Redesigning a nanobody against a Roseateles protein

The target is a PEP-CTERM protein-sorting domain-containing protein from Roseateles: MMFRKTTLALALGLASLAAQAASFNFNGQLDAGPLLGQSFSGQYSYADAALGGVGSESLSLTSFSLSFLGHNYGLADASLAPTADFQDGVFLGLSYQYASPTAQLNMTSGSFDASDAYLKYQPTSGIESSGAYAISAVPEPSSWALSLAGLLALGMLVRRRQA

The starting nanobody, numbered sequentially along its chain, is: EVQLVESGGGLVQAGGSLRLSCAASGFTFSNSFMGWYRQAPGKQRVVVASISDVGRKRYPDSVKGRFTISRDNAKNTVYLQMNSLKPEDTAVYYCAKIDKIRGNYDDHWGQGTQVTVSS

The predicted pose of the binder on its target:
């Protein structure tokens, strides 16, 4: 019996670590300006391993979508590369910027947590509107279960070698 | 070129009130997040209030309900109203311009103003 299983298990473990992304949904409602009461929602993700947890960190988004007033905003629409912002591992919010001849839209991260992070919408001719948003994590498909399965498989291989 | 000048500190008895002011220049004040930080002897500088360019305010639990941040964009001034002061609030208080691009804090703050709360 060849030792191909050990090489495959190590490769699967490395691939699992490299493939992980942190994914989130956000929902908000405008609470200031002429568009008071209008909702917005979306999602974003970033590479899980990119977060170091120390100091100021702005992590490039690997996915982004925002739905607001029947319009969809994505990564390609951004004026600058959008980020998820952190201070000492604490999420501050999103940085996203969009500009068109008729309006500007910003998502701006908060000061020391995400509770004052907001979306601002500024028509070229008109009054701005803004609102905060809440984040919910997308449940990852059993990443701890995948890690546990990998450890059990390695443990079974190690026990057979020892026996 | 960013300048922030704090004023209004002093000695006050526990339970008292103070109002700090911060005059800002050298940047577009109305587009900036502003904050108040404090540093007690032997401790790190920590935020005690922030206010966004759209007027959203945030406070840590230690001062929530006692401190109020406000801004006057016409005067390029940010304020901190401190009520029900405790000896634990004794610190140097700094006004800060908070850089919101990529979530980084800008290192721009003033010389500070001393607040001393006696029991």
């Amino acid at each position: 019996m060849m030792f191909r299983k050990t090489t495959l298990a190590l490769a699967l473990g490395l691939a699992s670590l490299a493939a992980q992304a942190a994914s989130f949904n956000f929902n908000g409602q405008l609470d200031a300006g002429p568009l008071l009461g209008q909702s917005f929602s979306g999602q974003y993700s970033y590479a899980d391993a990119a977060l170091g947890g120390v100091g100021s960190e702005s992590l490039s988004l690997t996915s982004f979508s925002l739905s607001f007033l029947g319009h969809n905003y994505g990564l390609a629409d951004a004026s600058l590369a959008p980020t998820a912002d952190f201070q000492d591992g604490v999420f501050l919010g999103l940085s996203y910027q969009y500009a068109s001849p008729t309006a500007q839209l910003n998502m701006t991260s908060g000061s020391f947590d995400a509770s004052d992070a907001y979306l601002k919408y500024q028509p070229t001719s008109g009054i701005e509107s803004s609102g905060a948003y809440a984040i919910s994590a997308v449940p990852e498909p059993s990443s701890w279960a995948l890690s546990l399965a990998g450890l059990l498989a390695l443990g079974m291989l190690v026990r057979r070698r020892q026996a | 070129e960013v300048q922030l000048v704090e004023s209004g500190g002093g000695l006050v008895q526990a339970g008292g009130s103070l109002r700090l002011s911060c005059a800002a220049s050298g940047f577009t004040f109305s587009n900036s997040f502003m904050g108040w930080y404090r540093q007690a002897p032997g401790k790190q500088r920590v935020v005690v209030a922030s206010i966004s360019d759209v007027g959203r305010k945030r406070y840590p639990d230690s001062v929530k309900g006692r401190f109020t941040i406000s801004r006057d964009n016409a005067k390029n001034t940010v304020y901190l109203q401190m009520n029900s002061l405790k000896p634990e609030d004794t610190a140097v208080y700094y006004c800060a311009k908070i850089d919101k691009i990529r979530g980084n804090y800008d290192d721009h703050w003033g010389q500070g103003t001393q607040v001393t709360v006696s029991s």

All structures and binding effects here are computed predictions, not measurements.

What does F33->T + S50->D + Y105->F do to the nanobody? It is predicted to weaken binding. Originally, F33 rests against target T108, G110 and Y118, while S50 and Y105 both hydrogen-bond to target S111. The variant cannot be placed reliably on the target, and the starting sequence remains the working design.

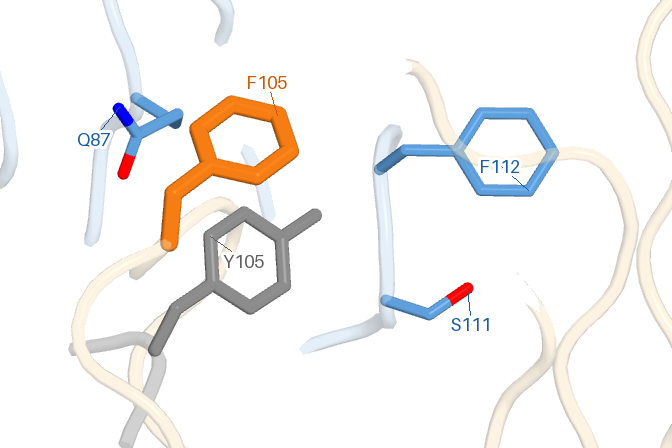
Y105->F is overlaid on the earlier pose near target Q87 and S111, with the old side chain gray, the new one orange and target residues blue. In every panel, a dashed line is a polar contact in that particular model; the discussion ignores those that don't recur across predictions.

How does F33->E + Y105->N fare? It ranks worse, with no dependable model of the complex. Two aromatic rings give way to polar groups, probably sacrificing packing around target Y118 and Q87.

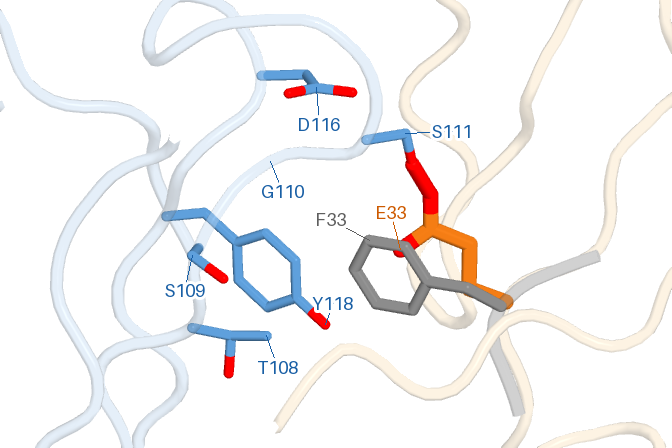
F33->E is shown beside target T108, G110 and Y118.

What about F33->T + D53->Y + R56->K? This step is computed to be unfavorable, and its binding geometry is uncertain. Tyrosine cannot keep D53's salt bridge to target K120, and lysine may not reproduce R56's pairing with target D31. The F33 ring is also gone, so the causes cannot be separated.

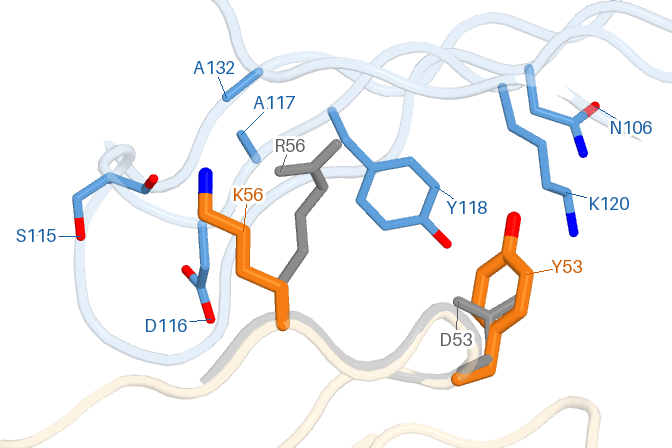
R56->K + D53->Y is overlaid on the earlier pose near target Y118 and K120.

What follows from R56->L + Y105->T? The pair is predicted to impair binding, and no clear pose emerges. Leucine has no charge to offer target D31, and threonine is probably too short to reach the target S111 backbone as Y105 does.

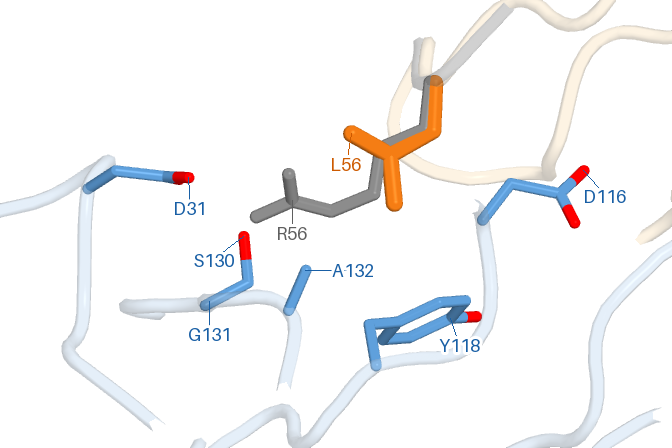
R56->L is overlaid on the earlier pose beside target D31 and Y118.

Where does V54->N + N104->S + Y105->S land? It ranks worse, again without a trustworthy pose. N104 only grazes target S56, so the likelier costs are V54's packing against target Y118 and Y105's against target Q87 and S111.

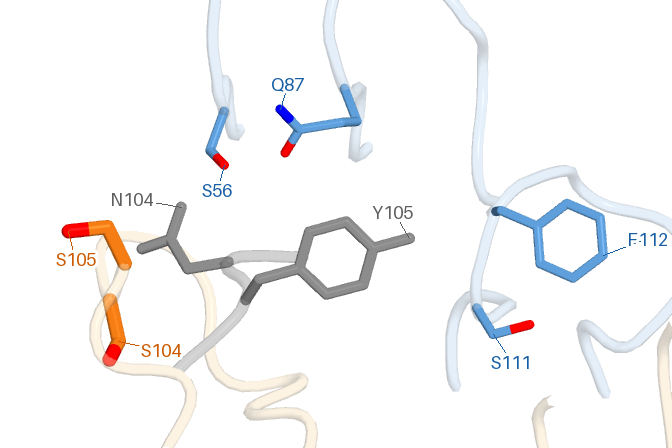
Y105->S + N104->S is overlaid on the earlier pose near target S56, Q87 and S111.

What happens with N31->D + R58->N? It is predicted to strengthen binding greatly and becomes the working design. In CDR2, position 58 trades a salt bridge with target D113 for hydrogen bonds to D113 and D116, keeping its bond to S115 and its packing against F112. A compact amide, able to both donate and accept hydrogen bonds, may suit this acidic loop. Binder position 31 makes no lasting contact before or after, but its contribution cannot be excluded.

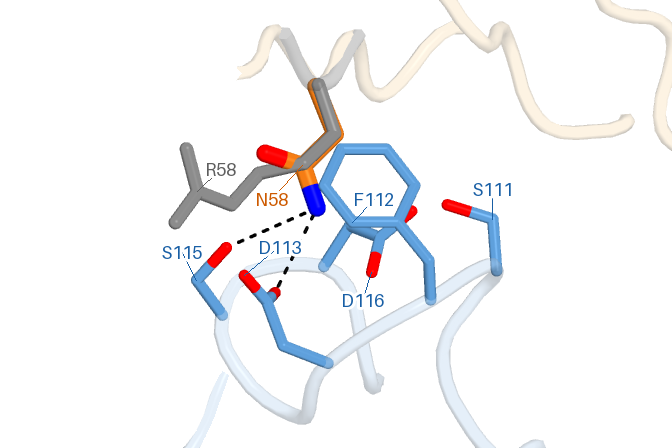
R58->N is shown with target F112, D113, S115 and D116.

How does the working design take F33->H + D53->R? It ranks far worse, and the complex cannot be modelled with confidence. Arginine would put a positive charge near target K120, where D53 supplies a negative one, and histidine offers target Y118 a smaller, more polar ring.

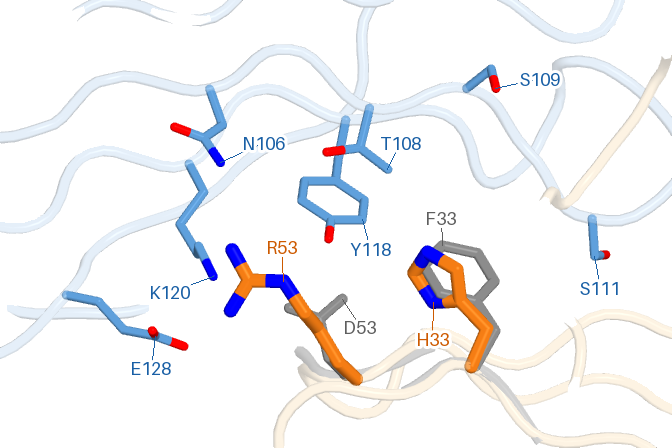
F33->H + D53->R is overlaid on the earlier pose near target T108, Y118 and K120.

What comes of D53->V + N58->V + R102->N? The step is computed to be strongly unfavorable and leaves the pose unresolved. Valine side chains cannot hydrogen-bond, so the links to target K120 and the D113 loop are presumably lost. R102's bond to the target A81 backbone may go too.

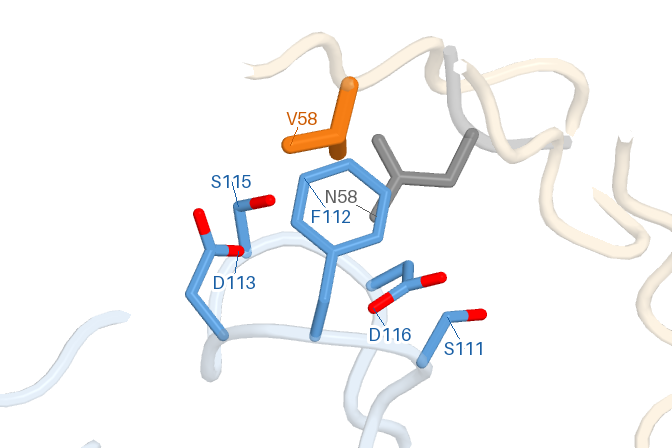
N58->V is shown with target F112, D113 and D116.

What does N104->L + Y105->M + D107->Y do in CDR3? It is predicted to improve binding and is carried forward. Where N104 only brushes target S56, leucine lies against the S56, E57 and S58 strand. Y105 has no stable contact by this stage, whereas methionine packs against target S56 and L92 and bonds to S56 through its backbone. Y107 just reaches target Q87. Better coverage of these strands plausibly explains the gain.

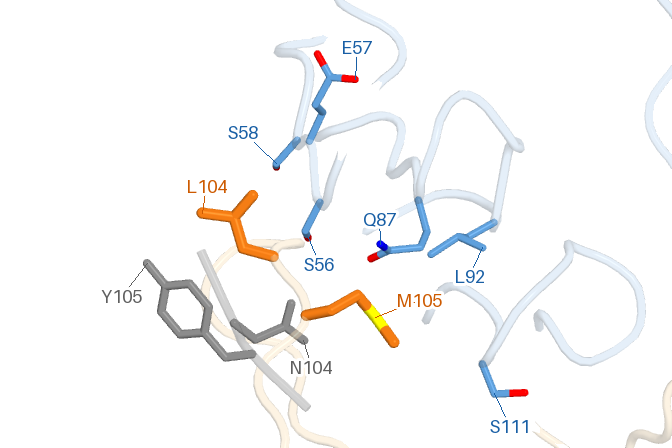
Y105->M + N104->L is shown beside target S56, E57, S58 and L92.

How does R56->Y + Y59->F + G103->Y compare? It ranks about the same and is not kept. Y56 replaces the salt bridge to target D31 with a hydrogen bond and also bonds to the target backbone from S130 to A132. Y103 adds packing around target T83 and S95, while position 59 stays marginal. More contacts need not mean a better prediction.

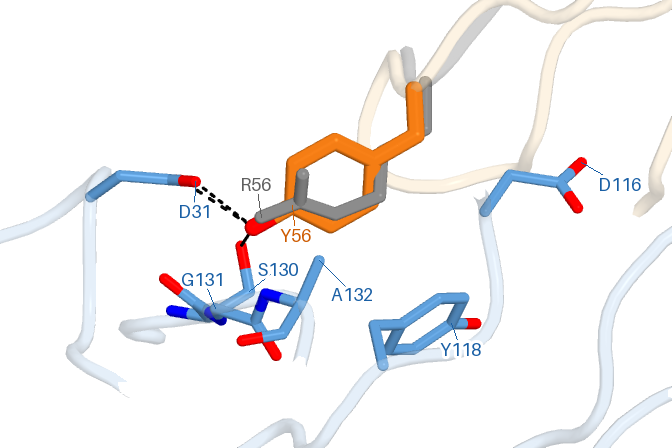
R56->Y is shown with target D31, Y118, G131 and A132.

What is the effect of N58->S + Y59->L + R102->W? It is predicted to weaken binding sharply. Serine retains the hydrogen bonds to target D113 and S115 but misses D116. W102 meets target L80 but gives up a backbone bond to target S58, and L59 hardly touches target F112. These modest shifts do not fully explain so large a drop.

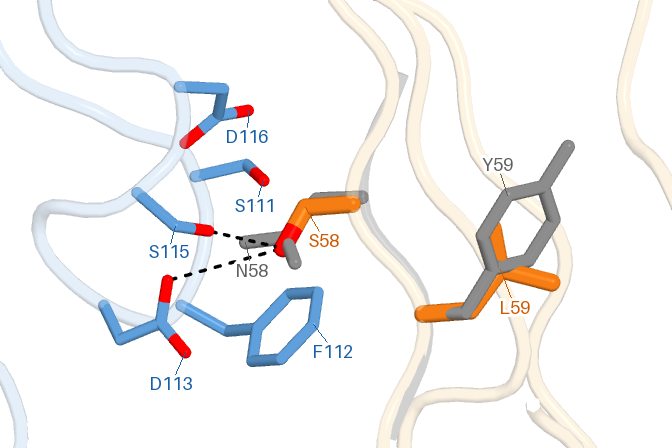
N58->S + Y59->L is shown near target F112, D113 and D116.

And S50->L + V54->Q? This pair ranks far worse. Leucine packs against target S111 and F112 but forfeits the hydrogen bond to S111. Q54 gains bonds to target E128 and S130, yet binder L104 loses touch with target S56 and E57. The larger side chains may shift how the nanobody sits.

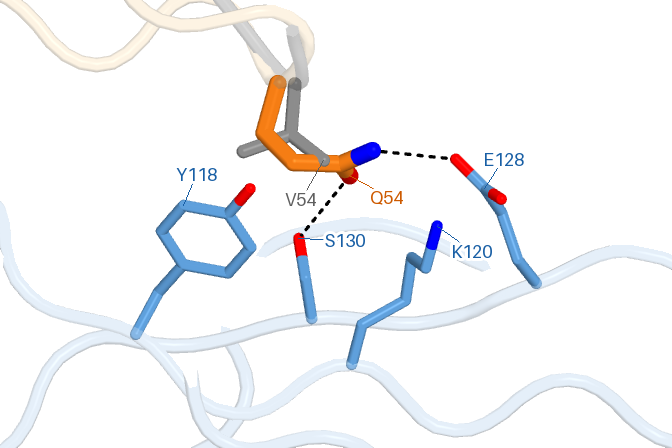
V54->Q is shown with target Y118, K120, E128 and S130.

What does F33->L + S50->D + R56->S bring? It is predicted to impair binding severely, with no reliable pose. Serine lacks R56's reach and charge toward target D31, leucine removes the ring beside target Y118, and D50 may be repelled by target D116.

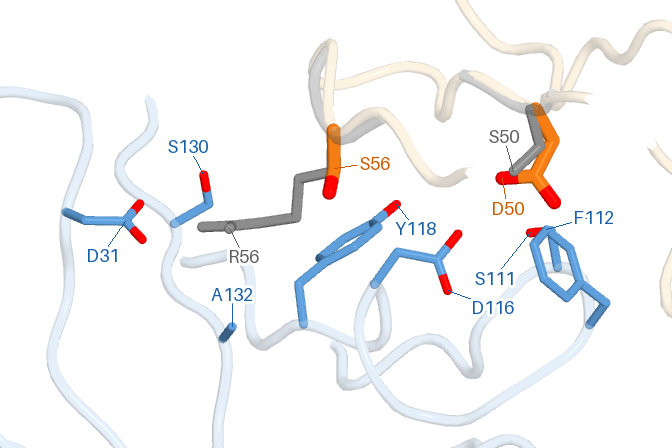
R56->S + S50->D is overlaid on the earlier pose near target D31, S111 and D116.

How about S50->A + D53->E + N58->D? It is computed to be unfavorable. E53 preserves the links to target Y118 and K120, so suspicion falls on the other changes. Alanine loses the hydrogen bond to target S111, and D58 brings a negative charge close to target D113 and D116.

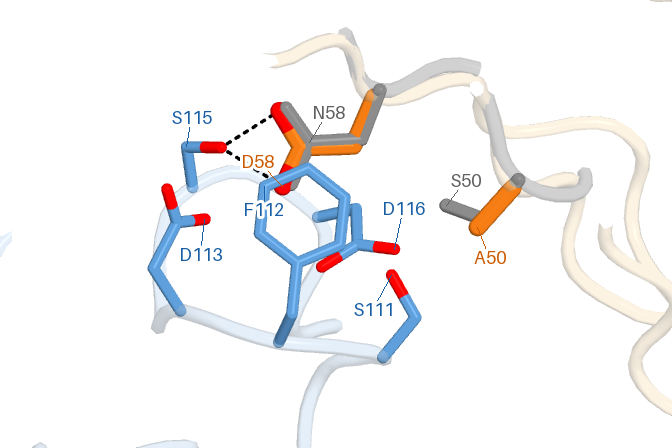
N58->D + S50->A is shown beside target S111, D113 and D116.

Where does R56->Y + N58->K stand? It ranks far worse. Y56 again hydrogen-bonds to target D31, and since it appeared in a neutral step, lysine is the likelier cause. Like the original arginine, K58 forms a salt bridge with target D113 but no hydrogen bond to D116. Fit seems to matter more here than opposite charge.

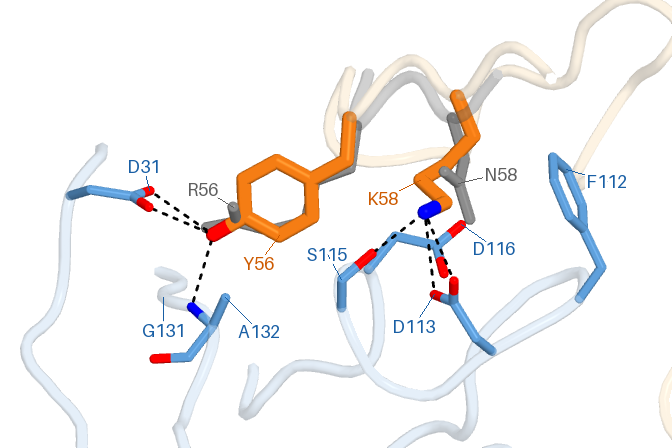
R56->Y + N58->K is shown with target D31, D113 and D116.

What results from S32->Y + K57->I + D99->G? It is predicted to strengthen binding and becomes the working design. None of these positions holds a steady target contact before or after. Elsewhere, binder S50 takes over N58's hydrogen bond to target D116, F33 gains packing with target S111, and M105 loses target L92. The contacts do not settle the reason, though altered loop shape is one possibility.

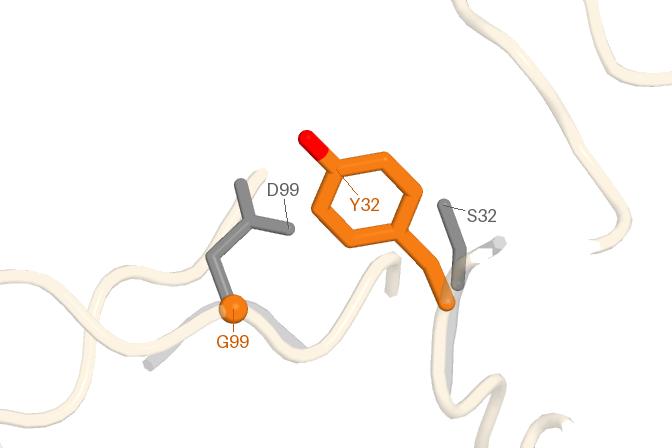
S32->Y + D99->G is shown with no target residue near enough to draw.

The best design overall carries N31->D + S32->Y + K57->I + R58->N + D99->G + N104->L + Y105->M + D107->Y. It ranks far better than the start, and its interface is modelled with confidence.

Its sequence is: EVQLVESGGGLVQAGGSLRLSCAASGFTFSDYFMGWYRQAPGKQRVVVASISDVGRINYPDSVKGRFTISRDNAKNTVYLQMNSLKPEDTAVYYCAKIGKIRGLMDYHWGQGTQVTVSS

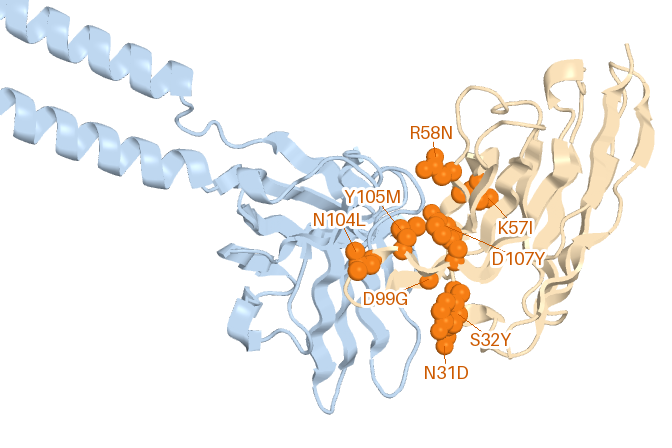
The final complex shows the target in pale blue and the binder in pale orange, with side chains that differ from the start as orange spheres.

Against this target, the predictions favor a binder that surrounds target Y118 with phenylalanine at 33 and a small hydrophobic residue at 54. They favor an acid at 53 facing target K120 and arginine at 56 facing target D31, where tyrosine may be tolerated. The target loop from S111 to D116 appears best served by small, neutral hydrogen-bonding side chains, binder S50 and N58, with framework V47 against target F112. In CDR3, K100 bonds to target S109 and G110, while the R102 backbone and hydrophobic L104 and M105 engage the target strand from S56 to S58.

The predictions disfavor combinations that replace F33, remove the acid at 53, put bulk or negative charge at 50, shorten 56 markedly, or place either charge at 58. Because every step combines changes, these preferences for single positions remain inferences.